**Supplementary note: stepwise mutation of a minibinder directed at an alphaproteobacterial transcription elongation factor**

The target is a transcription elongation factor from Alphaproteobacteria.

Target sequence: MARGTVRMLLRHDLVAMAEVPLDDGRRADLMALDSRGNIIIVEIKVSRADLLGDAKWTDYLRSCDRFYWAIPAGFDTSPLDGEAFLPARTGVIVADRYDAAIVREAHTDPLSSAARKRNTLAFARRAGRRLIGLIDPEAGALS

Starting binder sequence: GDAEKLYEILMKKNVSDEDVNEIVRLIKKYEGKELSKEDVEKVRKIVSDPDKKIYLQALAKDVKDEGDFVRHMMRVFLALIEEMQ

A model of the two together, with the target as the first chain:
């Protein structure tokens, strides 16, 4: 599911990376950036228990311009219309292992300049560490 | 052509047996895969499932202007078939 979501985001000029640490200690399942500095967070939910079990998900809204739920193709999306999931703010992605599509667009709530800088740096530093790990696995193990 | 016909099938409320057979033909033409009877029934279930239809329709709208639209959608069908194990 993450692979299909990343492929769809790239089609839309959004470069995504998995498991991005945020400054509040949380870790985004996927974070993506476009060429204009727009920041997207995607939280992957593979079951109803996943959806119901994350009471602190709204903390992610401080770190992105747009937020999407990603669920498997064939799952019922209607629970995500519930007030607890802020359907006026959040979008919905449906994905398989090959591709994905947006079935509800997210509202854009622009980040402050400070939050944008912090999250862009977090993404860039994580991307750099991952690249070093591919080139020099011993150096990547230190981080 | 094949792109317009596929898009029309994906947007139908009710998909016929002829439409299922057209998707099967397109999978063979674009991906070289001859589907078993079991897999043909999976295609029928995919195009009849309301939740999978929402996905396929949204995806088709996203990629319909790509030069490889038909091949792209056939790869998606193959992925959905595989997930129905």
């Amino acid at each position: 599911m993450a692979r299909g979501t990343v492929r769809m985001l790239l089609r839309h000029d959004l470069v995504a990376m998995a498991e991005v640490p945020l400054d509040d200690g949380r870790r985004a399942d996927l974070m993506a950036l476009d060429s204009r500095g727009n920041i997207i967070i995607v939280e992957i939910k593979v079951s109803r228990a996943d959806l119901l079990g994350d009471a602190k998900w709204t903390d992610y809204l401080r770190s992105c311009d747009r937020f999407y739920w990603a669920i498997p193709a064939g799952f019922d999306t209607s629970p995500l219309d519930g007030e607890a999931f802020l359907p006026a703010r959040t979008g919905v992605i449906v994905a398989d292992r090959y591709d994905a599509a947006i079935v509800r667009e997210a509202h854009t709530d622009p980040l402050s300049s400070a939050a944008r800088k912090r999250n862009t740096l977090a993404f860039a530093r994580r991307a750099g560490r991952r690249l070093i790990g591919l080139i020099d696995p011993e150096a990547g193990a230190l981080s | 052509g094949d792109a317009e016909k596929l898009y029309e099938i994906l947007m139908k409320k009710n998909v016929s047996d002829e439409d299922v057979n057209e998707i099967v033909r397109l999978i063979k033409k674009y991906e070289g895969k001859e589907l078993s009877k079991e897999d043909v029934e999976k295609v029928r279930k995919i195009v009849s499932d309301p939740d999978k239809k929402i996905y396929l329709q949204a995806l088709a709208k996203d990629v319909k202007d790509e030069g490889d639209f038909v091949r792209h959608m056939m790869r998606v069908f193959l992925a959905l078939i595989e997930e129905m194990q």

None of the binders described here was made or tested; their structures and their effects on binding are computed predictions.

Step 1 combined two mutations in helix 5 of the binder, L80->Y and E83->S. What L80->Y and E83->S did together, basically, was reduce predicted binding by a large margin. In the parent sequence, which at this point was the starting binder, L80 rested against the target's D96. E83 also lay against D96, an unfavorable pairing of two acids, but its side chain hydrogen-bonded to the backbone of the target's R97. With both mutations in place, the model gave no reliable arrangement of the complex, so no new contacts can be described. Serine is shorter than glutamate and uncharged, which may have cost the link to R97, but the two changes were not separated. The parent sequence was kept.

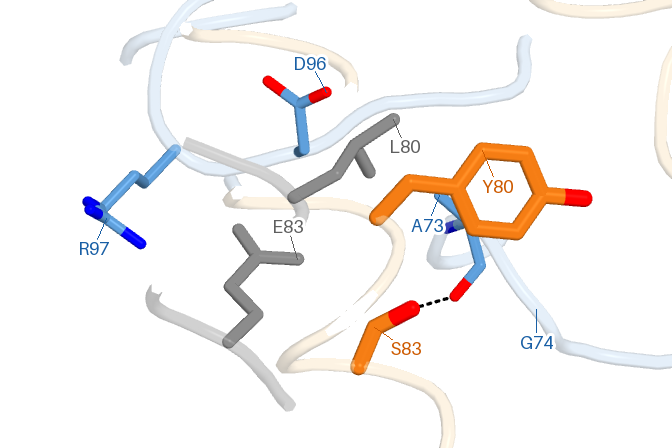
Close-up of L80->Y and E83->S, with the old side chains in gray, the new ones in orange and the target's A73, G74, D96 and R97 in blue. Here and below, any dashes link polar atoms that lie close in one sampled model; the text follows the consensus of the predictions, so the two can differ.

Step 2 tested V76->H, also in helix 5 of the binder. With V76->H, the overall complex was predicted to be much more loosely bound. V76 had been in contact with the aromatic ring of the target's Y98. For H76 the model again found no dependable placement, and its contacts are unknown. A plausible reason is that histidine, larger and more polar than valine, was poorly accommodated where a small greasy side chain had met Y98. The mutation was dropped.

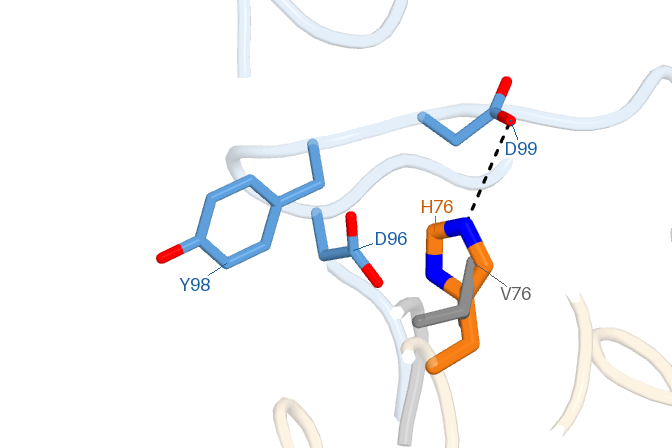
Close-up of V76->H, with the target's D96, Y98 and D99.

Step 3 turned to helix 4 of the binder. Mutation: D51->N; predicted binding call: improved relative to the parent sequence. D51 had touched the target's G74 and F75 while sitting close to D76, an acid near an acid. N51 kept the contacts with G74 and F75, and its side chain gained a hydrogen bond to the backbone of G74. Elsewhere, the binder's E83 now also touched the target's R97. Asparagine is nearly the same size as aspartate but carries no charge, so the gain probably reflects relief of the repulsion from D76. D51->N was carried forward, and the parent sequence had N51 from here on.

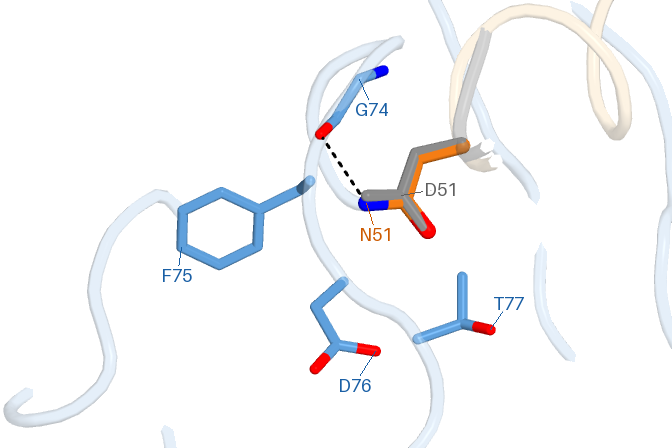
Close-up of D51->N, with the target's G74, F75, D76 and T77.

Step 4 paired K52->E with Y55->W, both in helix 4 of the binder. What K52->E and Y55->W did together, basically, was reduce predicted binding. K52 had made only slight contact with the target's A73 and G74; E52 settled against both, and its side chain hydrogen-bonded to the backbone of G74. Y55 had been far more engaged: it lay against the target's A73, V94, D96, A100 and A101, and its side chain hydrogen-bonded to D96 and to the backbone of D99. W55 kept the contacts with A73, V94, D96 and A100 but lost A101 and both hydrogen bonds. Those lost bonds are the likelier source of the decline, since position 52 gained contacts, though the pair was only tried together. Neither mutation was kept.

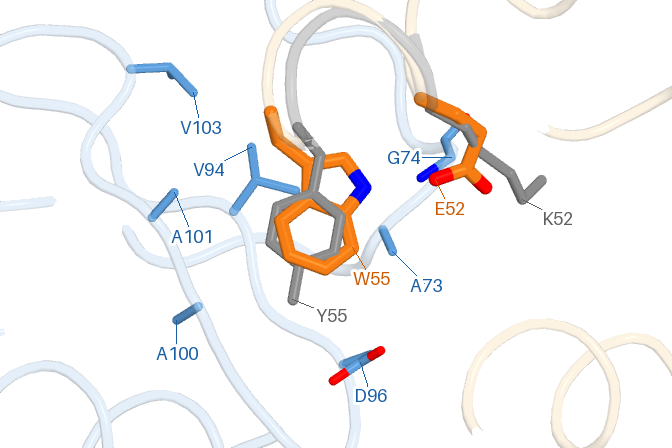
Close-up of K52->E and Y55->W, with the target's A73, G74, V94, D96, A100, A101 and V103.

Step 5 made the mutation V63->I, in helix 4 of the binder. With V63->I, the overall complex was predicted to be about as tightly bound as before. V63 had rested against the target's R11, and I63 did the same. The two side chains are both greasy and differ by a single carbon, which fits the lack of any clear change. The parent sequence kept V63.

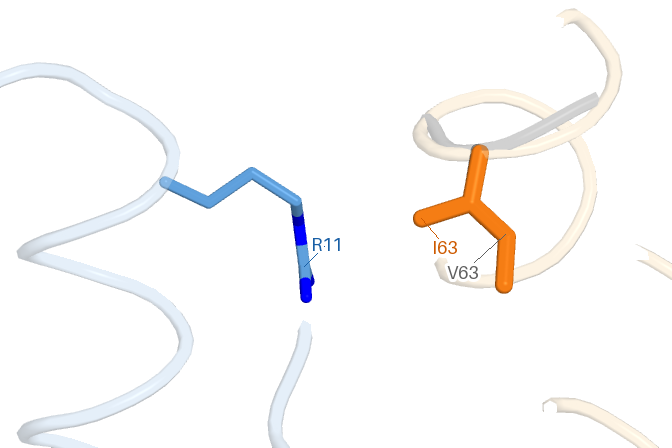
Close-up of V63->I, with the target's R11.

Step 6 returned to position 55 of the binder. Mutation: Y55->I; predicted binding call: far weaker relative to the parent sequence. The tyrosine's contacts were those described in step 4, a broad greasy surface together with hydrogen bonds to the target's D96 and the backbone of D99. With I55, the model no longer placed the binder with any confidence. Isoleucine is greasy but has neither an aromatic ring nor a polar group, so it could not have reproduced those hydrogen bonds. Y55 was retained.

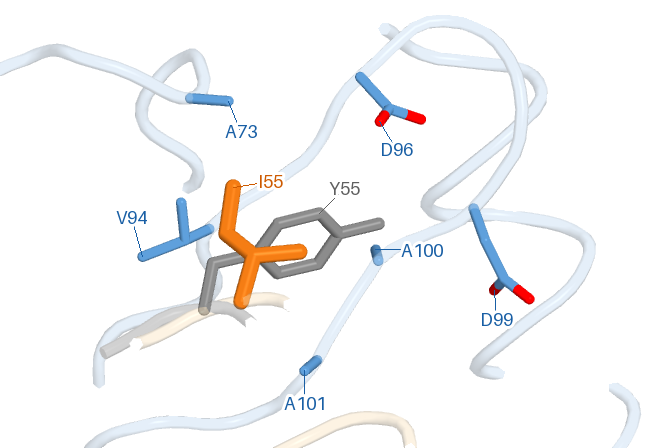
Close-up of Y55->I, with the target's A73, V94, D96, D99, A100 and A101.

Step 7 tried Y55->V at the same place. What Y55->V did, basically, was reduce predicted binding by a large margin. As in the previous step, the complex had no trustworthy modelled arrangement, so the contacts of V55 cannot be listed. Valine is smaller still than isoleucine and equally unable to hydrogen-bond through its side chain, and the same inference applies: this site appears to need more than greasiness. Y55 stayed in the parent sequence.

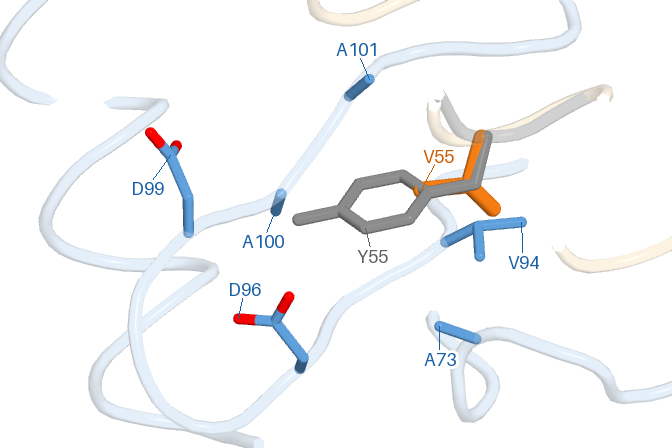
Close-up of Y55->V, with the variant laid onto the earlier design's pose and the target's A73, V94, D96, D99, A100 and A101 drawn.

Step 8 combined K52->L, in helix 4 of the binder, with E66->S, in the loop that follows. With K52->L and E66->S, the overall complex was predicted to be about as tightly bound as before. L52 sat more firmly than K52 against the target's A73 and G74. At position 66, the glutamate had only brushed the target's R11, and the serine made no lasting contact at all. A small gain at 52 may have been offset by the loss of an acid near a basic residue at 66, but the pair does not show this directly. Neither mutation was carried forward.

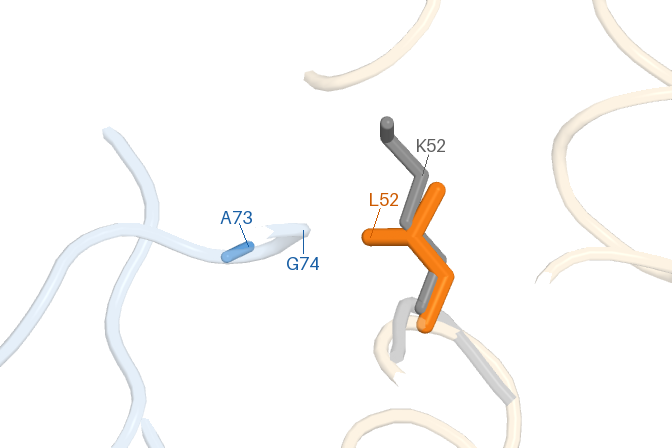
Close-up of K52->L, with the target's A73 and G74.

Step 9 changed the same two binder positions differently. Mutations: K52->Y and E66->R; predicted binding call: far better relative to the parent sequence. Y52 rested against the target's A73 and G74, where K52 had made slight contact. R66 came close to the target's R11, placing two positive charges near each other. Other contacts shifted too: N51 exchanged its side-chain hydrogen bond to G74 for one between the two backbones, the side chain of Y55 added a hydrogen bond to the backbone of A100, and H72 touched Y98. The aromatic ring at 52 is the more plausible source of the gain, because the charge pairing at 66 looks unfavorable, but the two mutations were never separated. Both were carried forward, giving a parent sequence with N51, Y52 and R66.

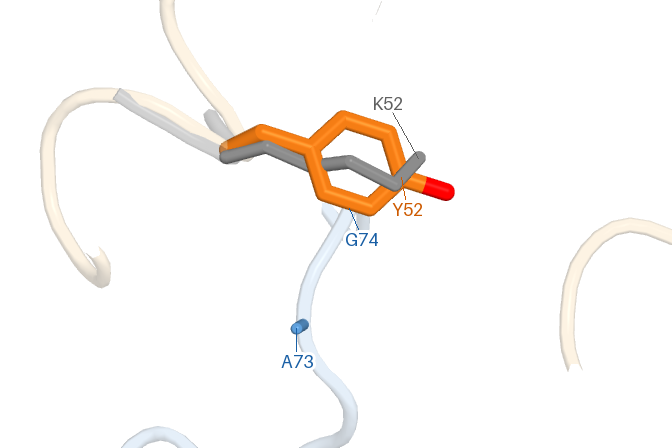
Close-up of K52->Y, with the target's A73 and G74.

Step 10 tested L80->A in helix 5 of the binder. What L80->A did, basically, was reduce predicted binding. L80 had rested against the target's D96, and A80 made no lasting contact with the target. Nearby, Y55 lost its hydrogen bond to the backbone of A100 but touched D99, N51 went back to a side-chain hydrogen bond with the backbone of G74, A79 touched Y98, and E83 moved away from D96. Alanine is probably too short to fill the space leucine had occupied. L80 was kept.

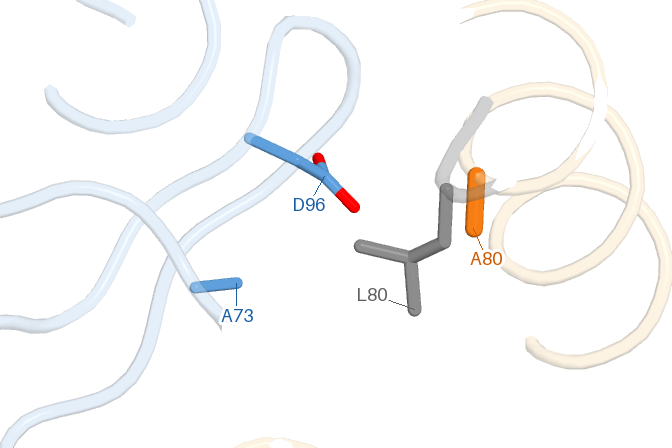
Close-up of L80->A, with the target's A73 and D96.

Step 11 paired Y52->W with I54->N, both in helix 4 of the binder. With Y52->W and I54->N, the overall complex was predicted to be more loosely bound. W52 kept the tyrosine's contacts with the target's A73 and G74. I54 had lain against the target's V103, whereas N54 had no stable contact. N51 gained a side-chain hydrogen bond to the backbone of G74. Placing a polar asparagine where isoleucine had met a valine is the likelier cause of the loss, although a contribution from tryptophan cannot be excluded. Both mutations were discarded.

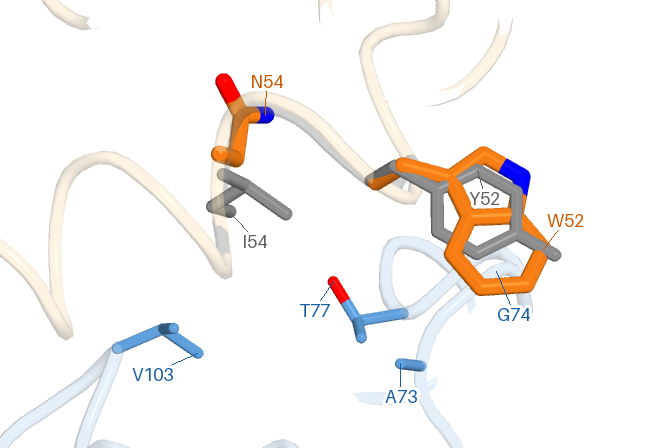
Close-up of Y52->W and I54->N, with the target's A73, G74, T77 and V103.

Step 12 placed a charged residue at position 55 of the binder. Mutation: Y55->K; predicted binding call: far weaker relative to the parent sequence. K55 formed a salt bridge with the target's D96 and touched V94, A95, D96 and A100. It gave up the tyrosine's contacts with A73 and A101, along with its hydrogen bonds to D96 and to the backbones of D99 and A100. The attraction between opposite charges apparently did not make up for losing the aromatic ring and its hydrogen bonds. Y55 was kept.

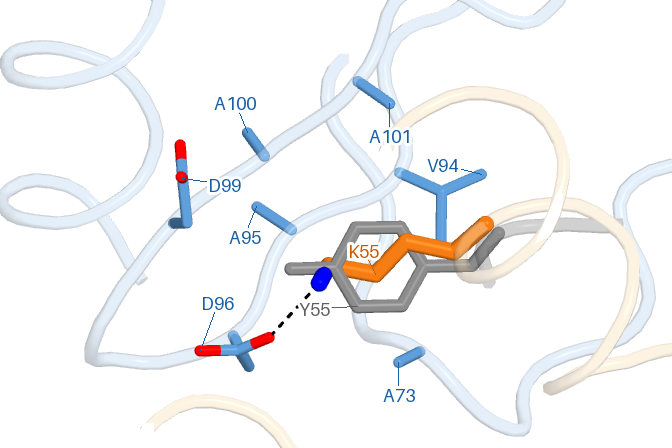
Close-up of Y55->K, with the target's A73, V94, A95, D96, D99, A100 and A101.

Step 13 introduced L80->K in helix 5 of the binder. What L80->K did, basically, was reduce predicted binding. Although lysine is opposite in charge to the target's D96, K80 made no steady contact with the target. Y52 gained a hydrogen bond to D96 and Y55 touched D99, but Y55 lost its hydrogen bond to the backbone of A100 and N51 lost its backbone pairing with G74. A flexible, charged side chain seems a poor substitute for the greasy leucine here. The parent sequence was unchanged.

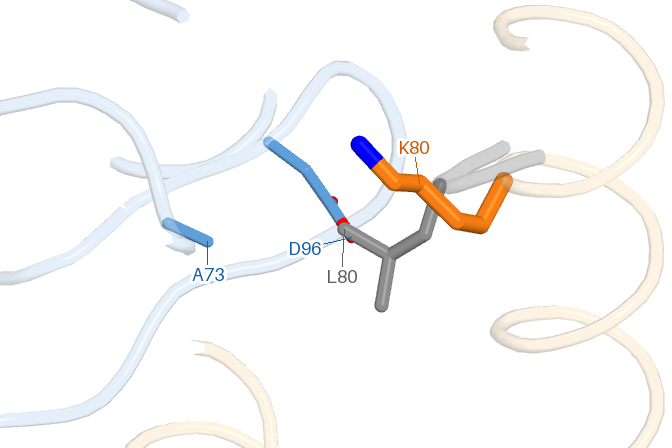
Close-up of L80->K, with the target's A73 and D96.

Step 14 tested L59->H in helix 4 of the binder. With L59->H, the overall complex was predicted to be more loosely bound. L59 had touched only the target's D99, while H59 reached D99, A100 and A101, and A58 newly touched V103. Against this, N51 lost its backbone hydrogen bond with G74, Y55 lost the one to the backbone of A100, and H72 no longer touched Y98. The added local contacts may have come at the expense of the surrounding interface. L59 was retained.

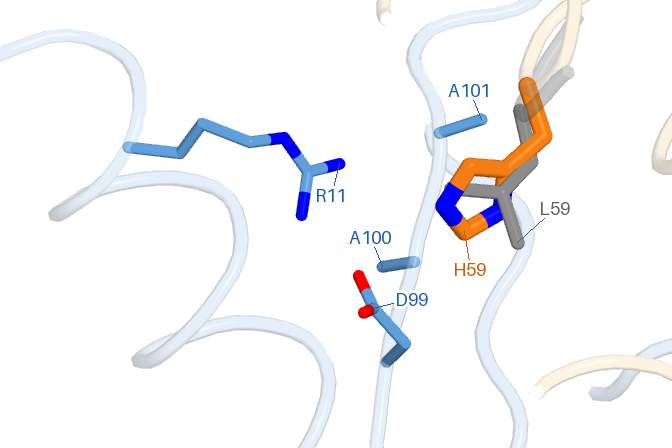
Close-up of L59->H, with the target's R11, D99, A100 and A101.

Step 15 tried a closer relative of leucine at the same position. Mutation: L59->I; predicted binding call: far weaker relative to the parent sequence. I59 kept the contact with the target's D99. Y55 touched A95 and hydrogen-bonded to the backbone of D96, but lost its bond to the backbone of A100, and N51 again lost its backbone pairing with G74. Leucine and isoleucine are equally greasy and differ only in shape, and the contacts do not explain so large a drop. L59 was kept.

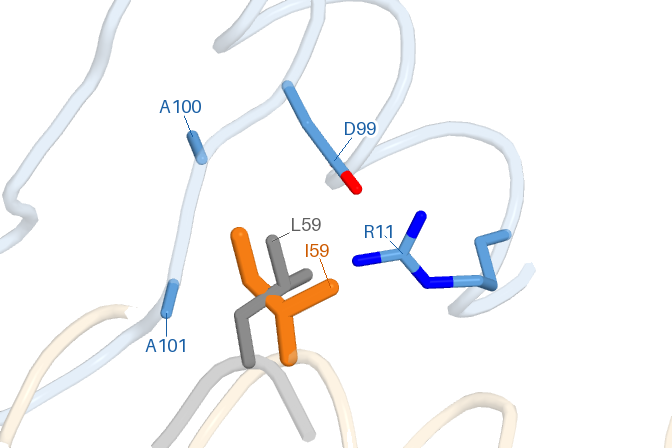
Close-up of L59->I, with the target's R11, D99, A100 and A101.

Step 16 combined R66->D, in the loop, with L80->Q, in helix 5 of the binder. What R66->D and L80->Q did together, basically, was reduce predicted binding by a large margin. D66 removed the like charge near the target's R11 but formed no lasting contact of its own, and Q80 lost the leucine's contact with D96. H72 also came away from Y98, while Y52 gained a hydrogen bond to D96. Replacing greasy leucine with polar glutamine probably contributed, but the share of each mutation is unknown. Neither was kept.

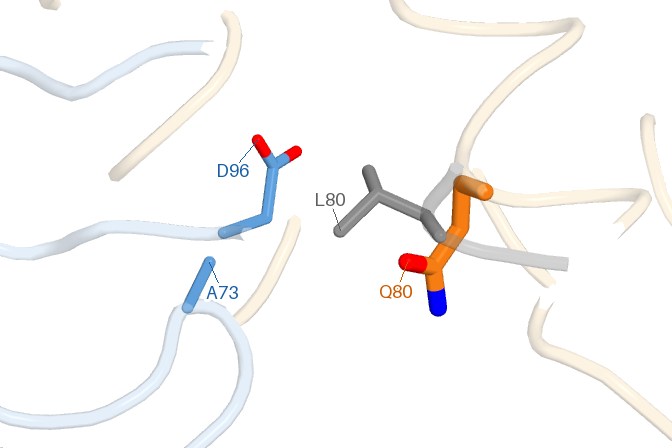
Close-up of L80->Q, with the target's A73 and D96.

Step 17 tested L80->H at that helix 5 position of the binder. With L80->H, the overall complex was predicted to be more loosely bound. H80 made no lasting contact with the target, so the leucine's contact with D96 was lost. Y52 gained a hydrogen bond to D96 and Y55 touched D99, while Y55 lost its bond to the backbone of A100 and N51 its backbone pairing with G74. Histidine's polar ring seems not to replace the leucine's greasy contact. The parent sequence kept L80.

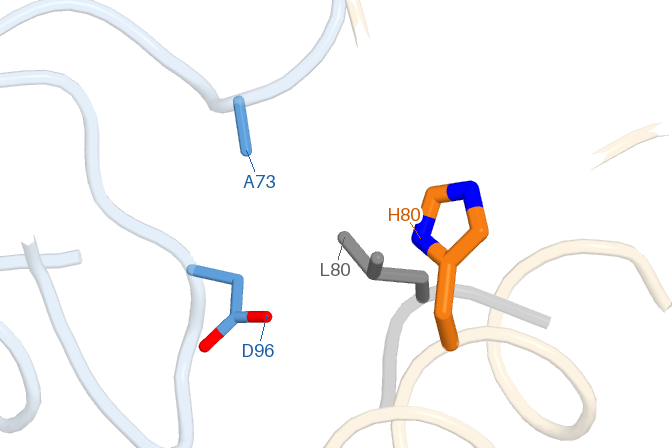
Close-up of L80->H, with the target's A73 and D96.

The best design overall was therefore the parent sequence from step 9, which carries D51->N, K52->Y and E66->R and is predicted to bind far better than the starting binder.

Final binder sequence: GDAEKLYEILMKKNVSDEDVNEIVRLIKKYEGKELSKEDVEKVRKIVSDPNYKIYLQALAKDVKDRGDFVRHMMRVFLALIEEMQ

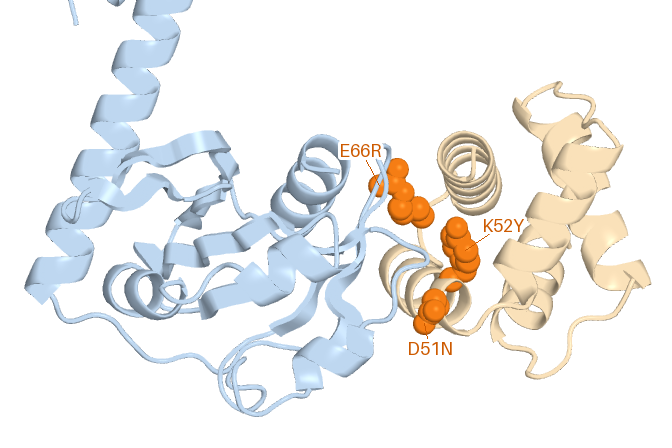
The whole final complex, with the target in pale blue, the binder in pale orange and the side chains that differ from the starting binder as orange spheres.

Taken together, the predictions favor a binder that places a tyrosine, Y55, against the target's A73, V94, D96, A100 and A101. Isoleucine, valine and lysine were each far worse there, and tryptophan was worse alongside K52->E, so both the ring and its hydrogen bonds seem to matter. Beside it, position 51 favors a neutral asparagine over an acid, because the target's D76 is close by. Position 52 favors an aromatic side chain against A73 and G74; tyrosine came with the largest gain, though always together with E66->R, whose own effect remains open.

The supporting greasy positions tolerated little change. L80, next to the target's D96, was worse as alanine, lysine or histidine, and far worse in the pairs containing tyrosine or glutamine. L59, near D99, was worse as histidine and far worse as isoleucine, so its shape may matter as well as its greasiness. V76 against Y98 should stay small and greasy, judging by its one replacement, and I54 against V103 probably should stay greasy too. V63, near R11, accepted isoleucine without a clear change.

The modelled interface also includes charge pairing of the binder's D62 with the target's R11, and of E82 and E83 with R97. D62 and E82 were never varied, and E83 only alongside L80->Y, so keeping these acids is a cautious choice, not a tested one. What the predictions advise against is an acid facing D76, loss of the aromatic ring at 55, and polar or shortened side chains at 80. A new charge pair with D96 is no substitute: lysine at 55 formed one and was still predicted to bind far worse.